Student: The target is the head-tail adaptor protein from Micrococcales: MAGEIVVRLRDVATGVDPYGNPVETTTETAIPGAFFAPEQASRESTEVGRESVTIKPSLYFPKSWPDITARDRVRVRGREYAVDGEPADWRSPWGSSLGGLVVTLQRVEG

The starting binder is: GKYPFPELDLDEEDDIKEIFEEMVKYAYAKLKLKFDKKRIERLEKIGIKNAENFKKEYELDIEEYLRIAFLIVWRAVKNQ

Predicted starting complex, target first:
Amino acid sequence: MAGEIVVRLRDVATGVDPYGNPVETTTETAIPGAFFAPEQASRESTEVGRESVTIKPSLYFPKSWPDITARDRVRVRGREYAVDGEPADWRSPWGSSLGGLVVTLQRVEG
Amino acid sequence: GKYPFPELDLDEEDDIKEIFEEMVKYAYAKLKLKFDKKRIERLEKIGIKNAENFKKEYELDIEEYLRIAFLIVWRAVKNQ
Repeated sequence: MAGEIVVRLRDVATGVDPYGNPVETTTETAIPGAFFAPEQASRESTEVGRESVTIKPSLYFPKSWPDITARDRVRVRGREYAVDGEPADWRSPWGSSLGGLVVTLQRVEG
Repeated sequence: GKYPFPELDLDEEDDIKEIFEEMVKYAYAKLKLKFDKKRIERLEKIGIKNAENFKKEYELDIEEYLRIAFLIVWRAVKNQ
């Protein structure tokens, strides 16, 4: 099977503690079929000099629409990322075989 | 189903450019964007570069390549 397995991390409400505070549990779900584009630093030339530009990491799911939302985090190749915005759900006008889901990720920064 | 580019040769640079150009133009038409030759050419180059990285890493066959290419192009056109 093409692609790799990633892990969706999602907080779900499980109740309240004895002090009335909400309690959430992080669930982990394995999601197959991901094609991962890692974060890239690229060199850009300008009239003054060279600059580095960072390209955000992303996941592509061809012909697959896993349940990943903007509130989720994803572990890819042992590293955790936050989902950056709503994943893009594309339906192919050429039939079912070209569509899929695109998930933009961002590094978790302290 | 039937792909719009059934005779793509992934080793031919002109075939690659043609399929990405068609994908970008199609996305512009579907999204009712005004055609802009310079932007279309830029998006083709970006799409090709990103798709080639996937082709090498995952050893894609033609069908997988086309699916990834489509998603790359749609993302690029929509987010421009």

All structures here are computed, so every effect on binding is a prediction rather than a measurement.

In the first trial, if we introduce Y to L at position 26, F to S at 54 and Y to L at 58, should we expect the binder to improve?

Tutor: No, expect a large decline. Originally, binder Y26 rests against target P93 and W94, and F54 against target F35, F36, A37 and Y60. Binder Y58 lies against target G3 and F35 and hydrogen bonds to E4, R77 and the F36 backbone. With these rings gone, the binder cannot be placed reliably, though no single replacement can be blamed. The starting design remains the parent, the best so far, on which each trial builds.

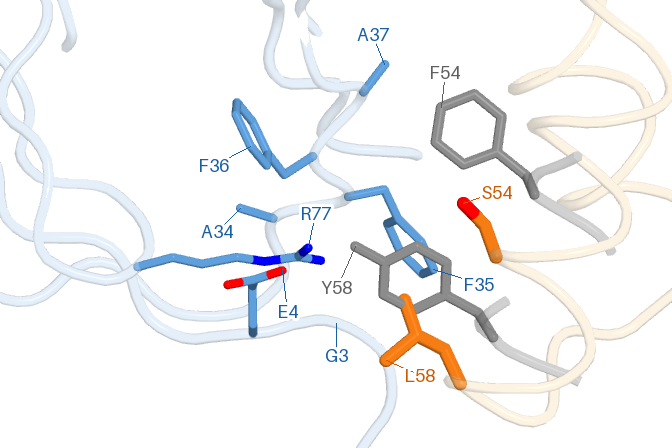
Y to L at 58 and F to S at 54 near target E4, F35, F36, A37 and R77, with old side chains gray, new ones orange and target residues blue. Throughout, dashed lines are the polar contacts of just the one model drawn; the text goes by what most predictions agree on, which may be fewer bonds.

Student: Classify the effect on binding of F to P at position 5 with Y to R at 58.

Tutor: Predicted binding is greatly decreased, so the parent stays. Binder F5, in a loop, only grazes target W94. Arginine at 58 would put a positive charge near target R77 and give up the ring against F35. That could explain the result, but the new complex is too uncertain to show it.

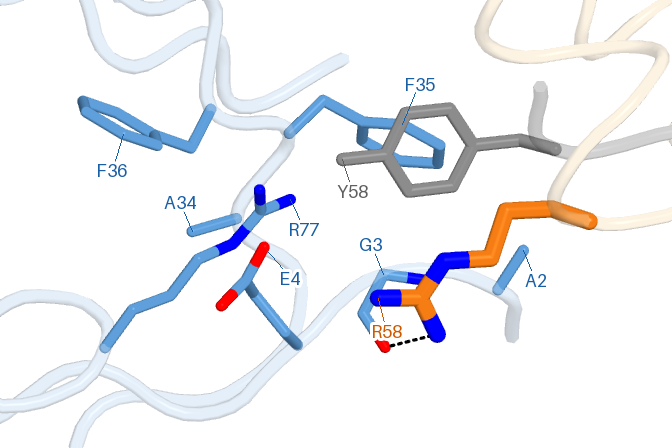
Y to R at 58, with target E4, F35, F36 and R77.

Student: How would Y to V at position 58 alone change engagement with the target?

Tutor: It greatly weakens predicted engagement, and again no dependable arrangement emerges. This isolates position 58, on the binder's second helix. Valine is short and has no hydroxyl, so I infer that the site needs tyrosine's combination of a flat ring and a hydrogen-bonding tip. We keep Y58.

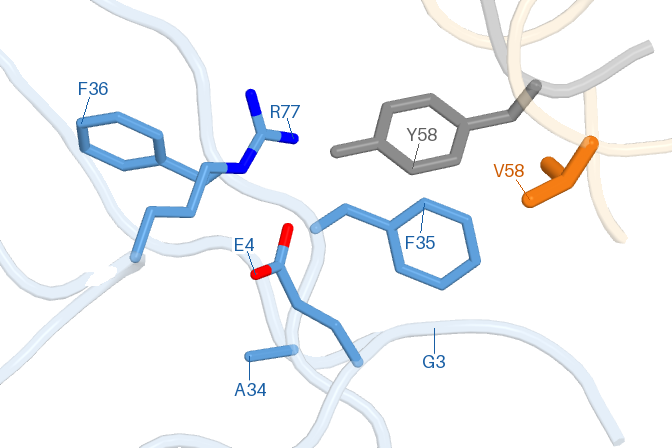
Y to V at 58, with target G3, E4, F35, F36 and R77.

Student: If we introduce I to G at position 68, should we expect improvement?

Tutor: No, expect a decline. Binder I68, on the third helix, nestles against target F35 and P62. Glycine removes that nonpolar side chain and tends to loosen helices. Either could matter, as the variant's position on the target is unresolved. I68 stays.

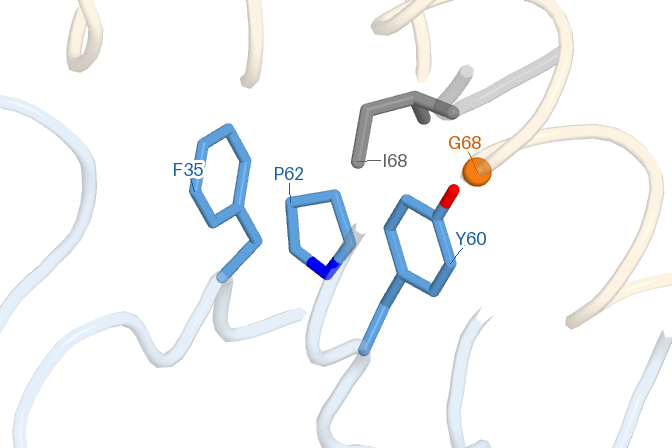
I to G at 68, with target F35, Y60 and P62.

Student: Classify the effect of N to H at position 53 with L to F at 71.

Tutor: Decreased, by prediction, and neither is kept. Binder N53 just brushes target Q40, whereas L71 sits among target Y60, P62, W90, G100 and V102. A larger ring might crowd that hollow, but there is no trustworthy placement to inspect, and the two effects cannot be separated.

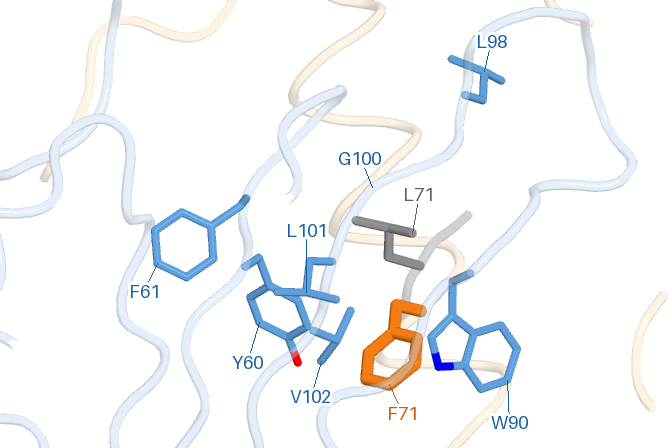
L to F at 71, with target Y60, W90, G100 and V102.

Student: How would P to D at position 6 with W to M at 74 change engagement?

Tutor: It greatly strengthens predicted engagement, and this becomes the parent. Binder loop position 6 makes no lasting target contact either way. On the third helix, M74 lies against target W90, as the tryptophan did. Elsewhere, binder F70 gains contact with target R91, while P4 loses W94 and R75 loses its hydrogen bond to Y60. Flexible methionine may fit beside W90 more easily, but the contacts do not explain so large a gain or say which replacement supplies it.

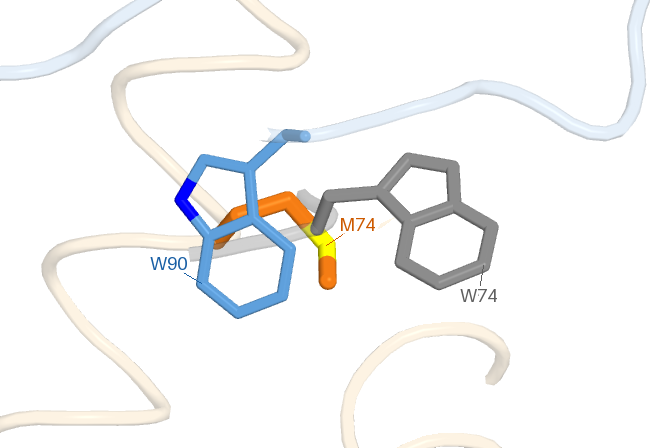
W to M at 74, with target W90.

Student: If we introduce F to Q at position 5 and F to Y at 70, should we expect improvement?

Tutor: No, expect a decline, so both phenylalanines stay. In this parent, binder F5 leans on target W94, a contact glutamine loses. Binder F70, on the third helix, lies along target R91 to W94, L98 and G99. Tyrosine adds a hydrogen bond to the R91 backbone but loses P93. The new bond apparently does not offset the pair's lost nonpolar contact.

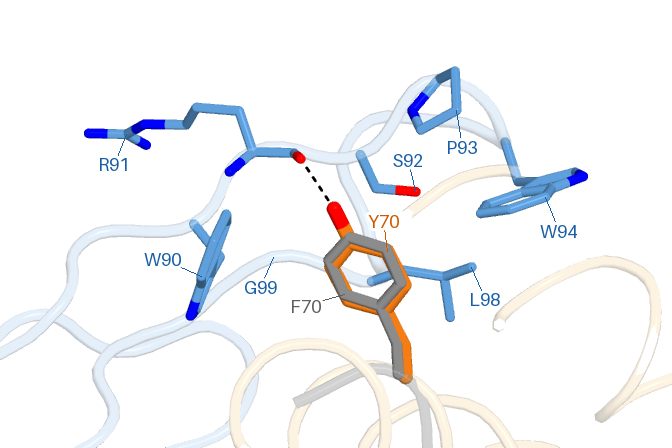
F to Y at 70, with target R91, P93, W94 and L98.

Student: Classify the effect of K to F at position 2, R to L at 42 and R to N at 75.

Tutor: Predicted binding is increased, and all three enter the parent. Binder K2 has no stable contact, while F2 skims target W94. On the second helix, R42 hardly reaches target E44, but L42 settles against E44, E51 and V53. On the third, R75 hydrogen bonds to the target K56 backbone, whereas the shorter N75 bonds to S58 and Y60, still touching V102. Binder I68 also gains target Y60. Added nonpolar contact and well-placed hydrogen bonds are both plausible contributors, but neither is isolated.

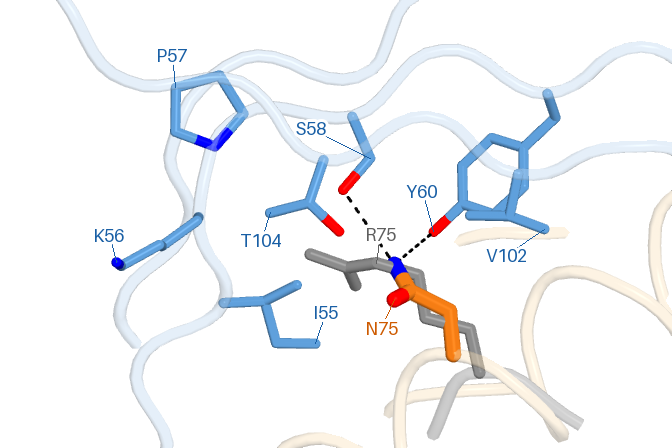
R to N at 75, with target K56, S58, Y60 and V102.

Student: How would Y to E at position 26 with E to L at 64 change engagement?

Tutor: It greatly weakens predicted engagement, and both are dropped. On the binder's first helix, E26 hydrogen bonds to target W94 but gives up the tyrosine's contact with P93. Binder position 64 switches from target M1 to P62. Despite some new contacts elsewhere, binder F70 loses target R91 and S92, so the fit around that loop may be disturbed.

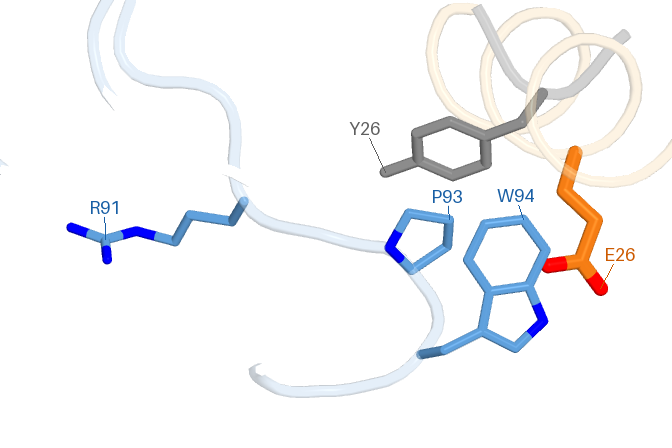
Y to E at 26, with target R91, P93 and W94.

Student: If we introduce F to M at position 2, should we expect improvement?

Tutor: No, expect no meaningful change, and the parent keeps F2. Phenylalanine grazes target W94, and methionine touches P93, W94 and G95 just as lightly. Binder L60 and I68 lose contact with target F35 and Y60, respectively, at no evident cost. Position 2 seems peripheral.

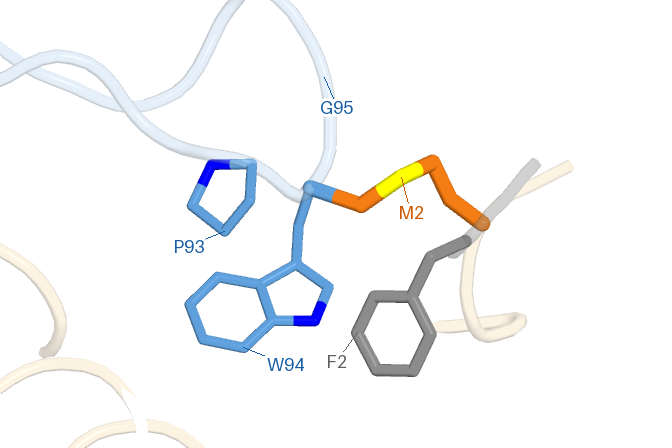
F to M at 2, with target P93, W94 and G95.

Student: Classify the effect of R to D at position 67 with F to Q at 70.

Tutor: Greatly decreased, by prediction, so the parent stands. Binder R67 stretches across target M1, P62, K63 and L98, despite sharing K63's charge. Aspartate forms a salt bridge with K63 but loses the rest. Binder Q70 hydrogen bonds to target S92 and retains W94 and L98, yet loses W90, R91 and G99. The polar gains seem a poor trade for the surface left uncovered.

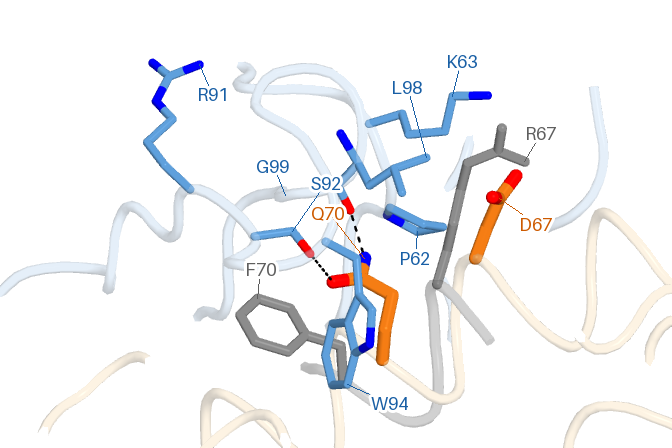
F to Q at 70 and R to D at 67, with target P62, K63, S92, W94 and L98.

Student: How would Y to T at position 26 change engagement?

Tutor: It weakens predicted engagement, and Y26 stays. Tyrosine's ring covers target P93 and W94, whereas threonine makes no persistent target contact. It is probably too short to reach them.

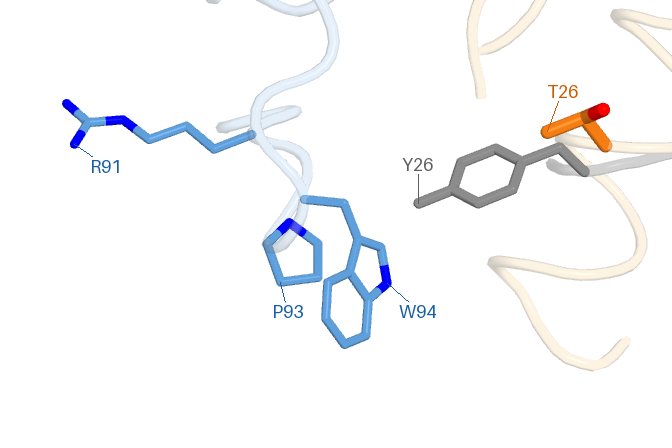
Y to T at 26, with target P93 and W94.

Student: If we introduce Y to D at position 26, should we expect improvement?

Tutor: No, expect a large decline, so we discard it. Aspartate touches target W94 but not P93, while binder M23 loses W94 and N75 no longer rests against target Y60. Both acidic variants fare worse than threonine, although glutamate came with another replacement. I infer that losing the ring hurts, and that a negative charge beside this nonpolar patch hurts further.

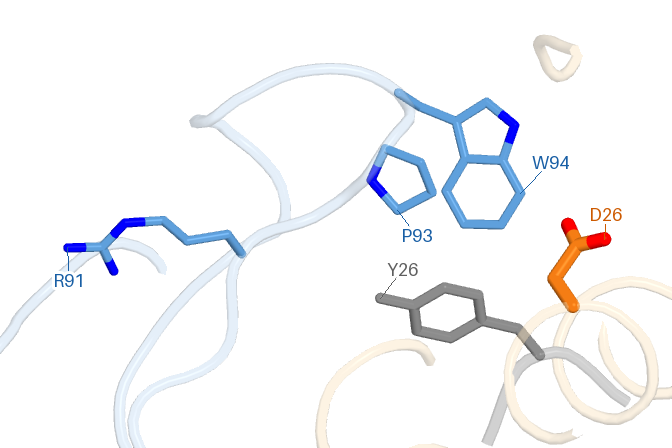
Y to D at 26, with target P93 and W94.

Student: Classify the effect of F to L at position 70.

Tutor: Predicted binding is greatly decreased, and F70 stays. Phenylalanine spans target W90, R91, S92, W94, L98 and G99, but leucine only brushes L98. Binder R67 loses L98 too, and new contacts from the first helix to target W90 and R91 do not compensate. Being nonpolar is apparently insufficient here without the broad ring.

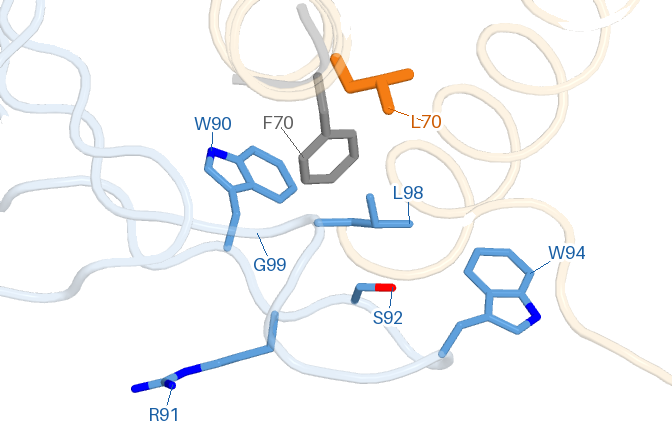
F to L at 70, with target W90, W94, L98 and G99.

Student: How would F to K at position 2, E to I at 22 and F to L at 70 change engagement?

Tutor: They greatly weaken predicted engagement, and none is kept. Binder K2 loses the faint contact with target W94, while I22 touches W94 as marginally as glutamate does. Binder L70 meets only target L98. Leucine there causes a large decline by itself, so it is the likely cause, and the others offer no rescue.

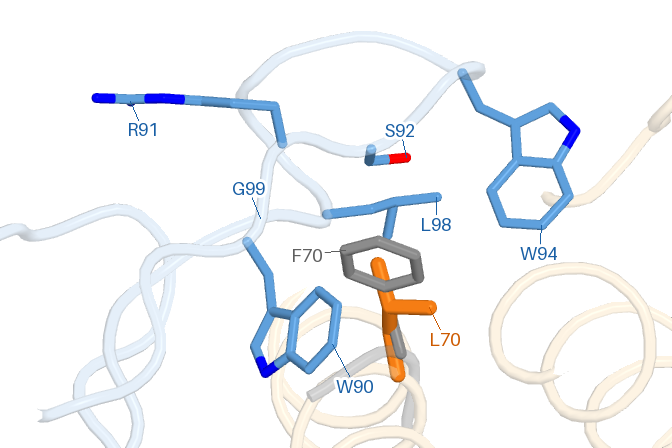
F to L at 70, with target R91, S92, W94 and L98.

Student: If we introduce F to L at position 54, should we expect improvement?

Tutor: Yes, improvement is expected, and this is the new parent. On the second helix, leucine keeps target A37 and Y60 but releases F35 and F36. Binder I46 gains target A41, while N50 loses a hydrogen bond to Q40 and I68 loses Y60. A smaller side chain that is still nonpolar may let the helix settle better, though the contacts alone do not account for the gain.

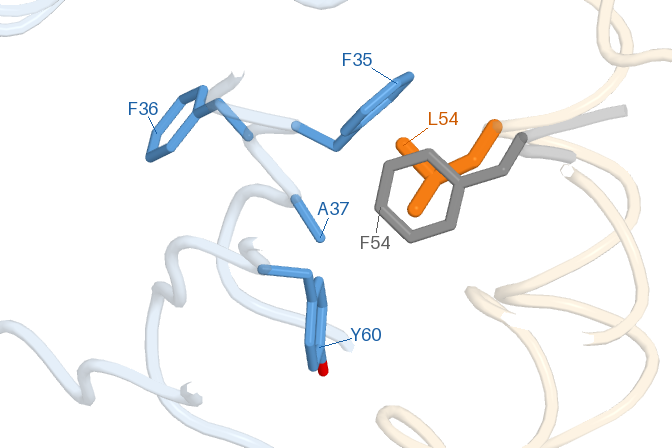
F to L at 54, with target F35, F36, A37 and Y60.

Student: Classify the effect of L to F at position 71 alone.

Tutor: Greatly decreased, by prediction, so L71 stays. Phenylalanine keeps all of leucine's target neighbors and adds G99. However, binder L31 loses target W90, and R67 loses both M1 and its hydrogen bond to the S97 backbone. The ring probably overfills the hollow and displaces nearby contacts, consistent with the earlier decline involving this replacement.

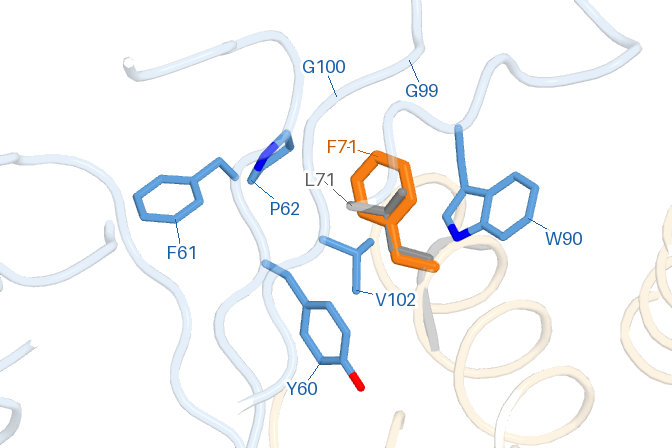
L to F at 71, with target Y60, P62, W90, G99 and V102.

Student: Which design is best overall?

Tutor: The current parent, which carries F2, D6, L42, L54, M74 and N75. It is predicted to bind far better than the start, with a confidently modeled interface: GFYPFDELDLDEEDDIKEIFEEMVKYAYAKLKLKFDKKRIELLEKIGIKNAENLKKEYELDIEEYLRIAFLIVMNAVKNQ

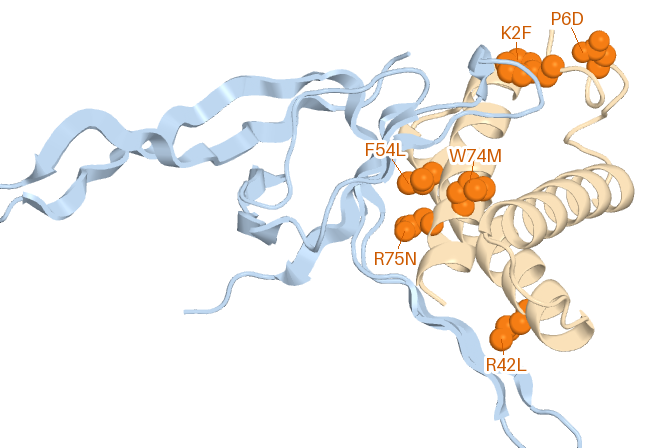
The final complex, with the target pale blue, the binder pale orange and side chains that differ from the start as orange spheres.

Student: What does this target want from a binder?

Tutor: The predictions favor aromatic rings at three binder positions: tyrosine at 58, against target F35 and bonded to E4 and R77; phenylalanine at 70, along the stretch from W90 to G99; and tyrosine at 26, over P93 and W94. They favor medium-sized nonpolar side chains between these anchors: leucine at 71 in the hollow by target Y60, W90 and V102, isoleucine at 68 against F35 and P62, and leucine at 54 by A37 and Y60.

Binder M74 beside target W90, L42 by V53 and N75 bonded to S58 and Y60 also belong to the favored design, although each arrived with other replacements. Binder position 2 accepts phenylalanine or methionine.

The predictions argue against shrinking the aromatic anchors, putting an acid at 26, glycine at 68 or phenylalanine at 71, and giving up broad nonpolar contact for an isolated hydrogen bond or salt bridge.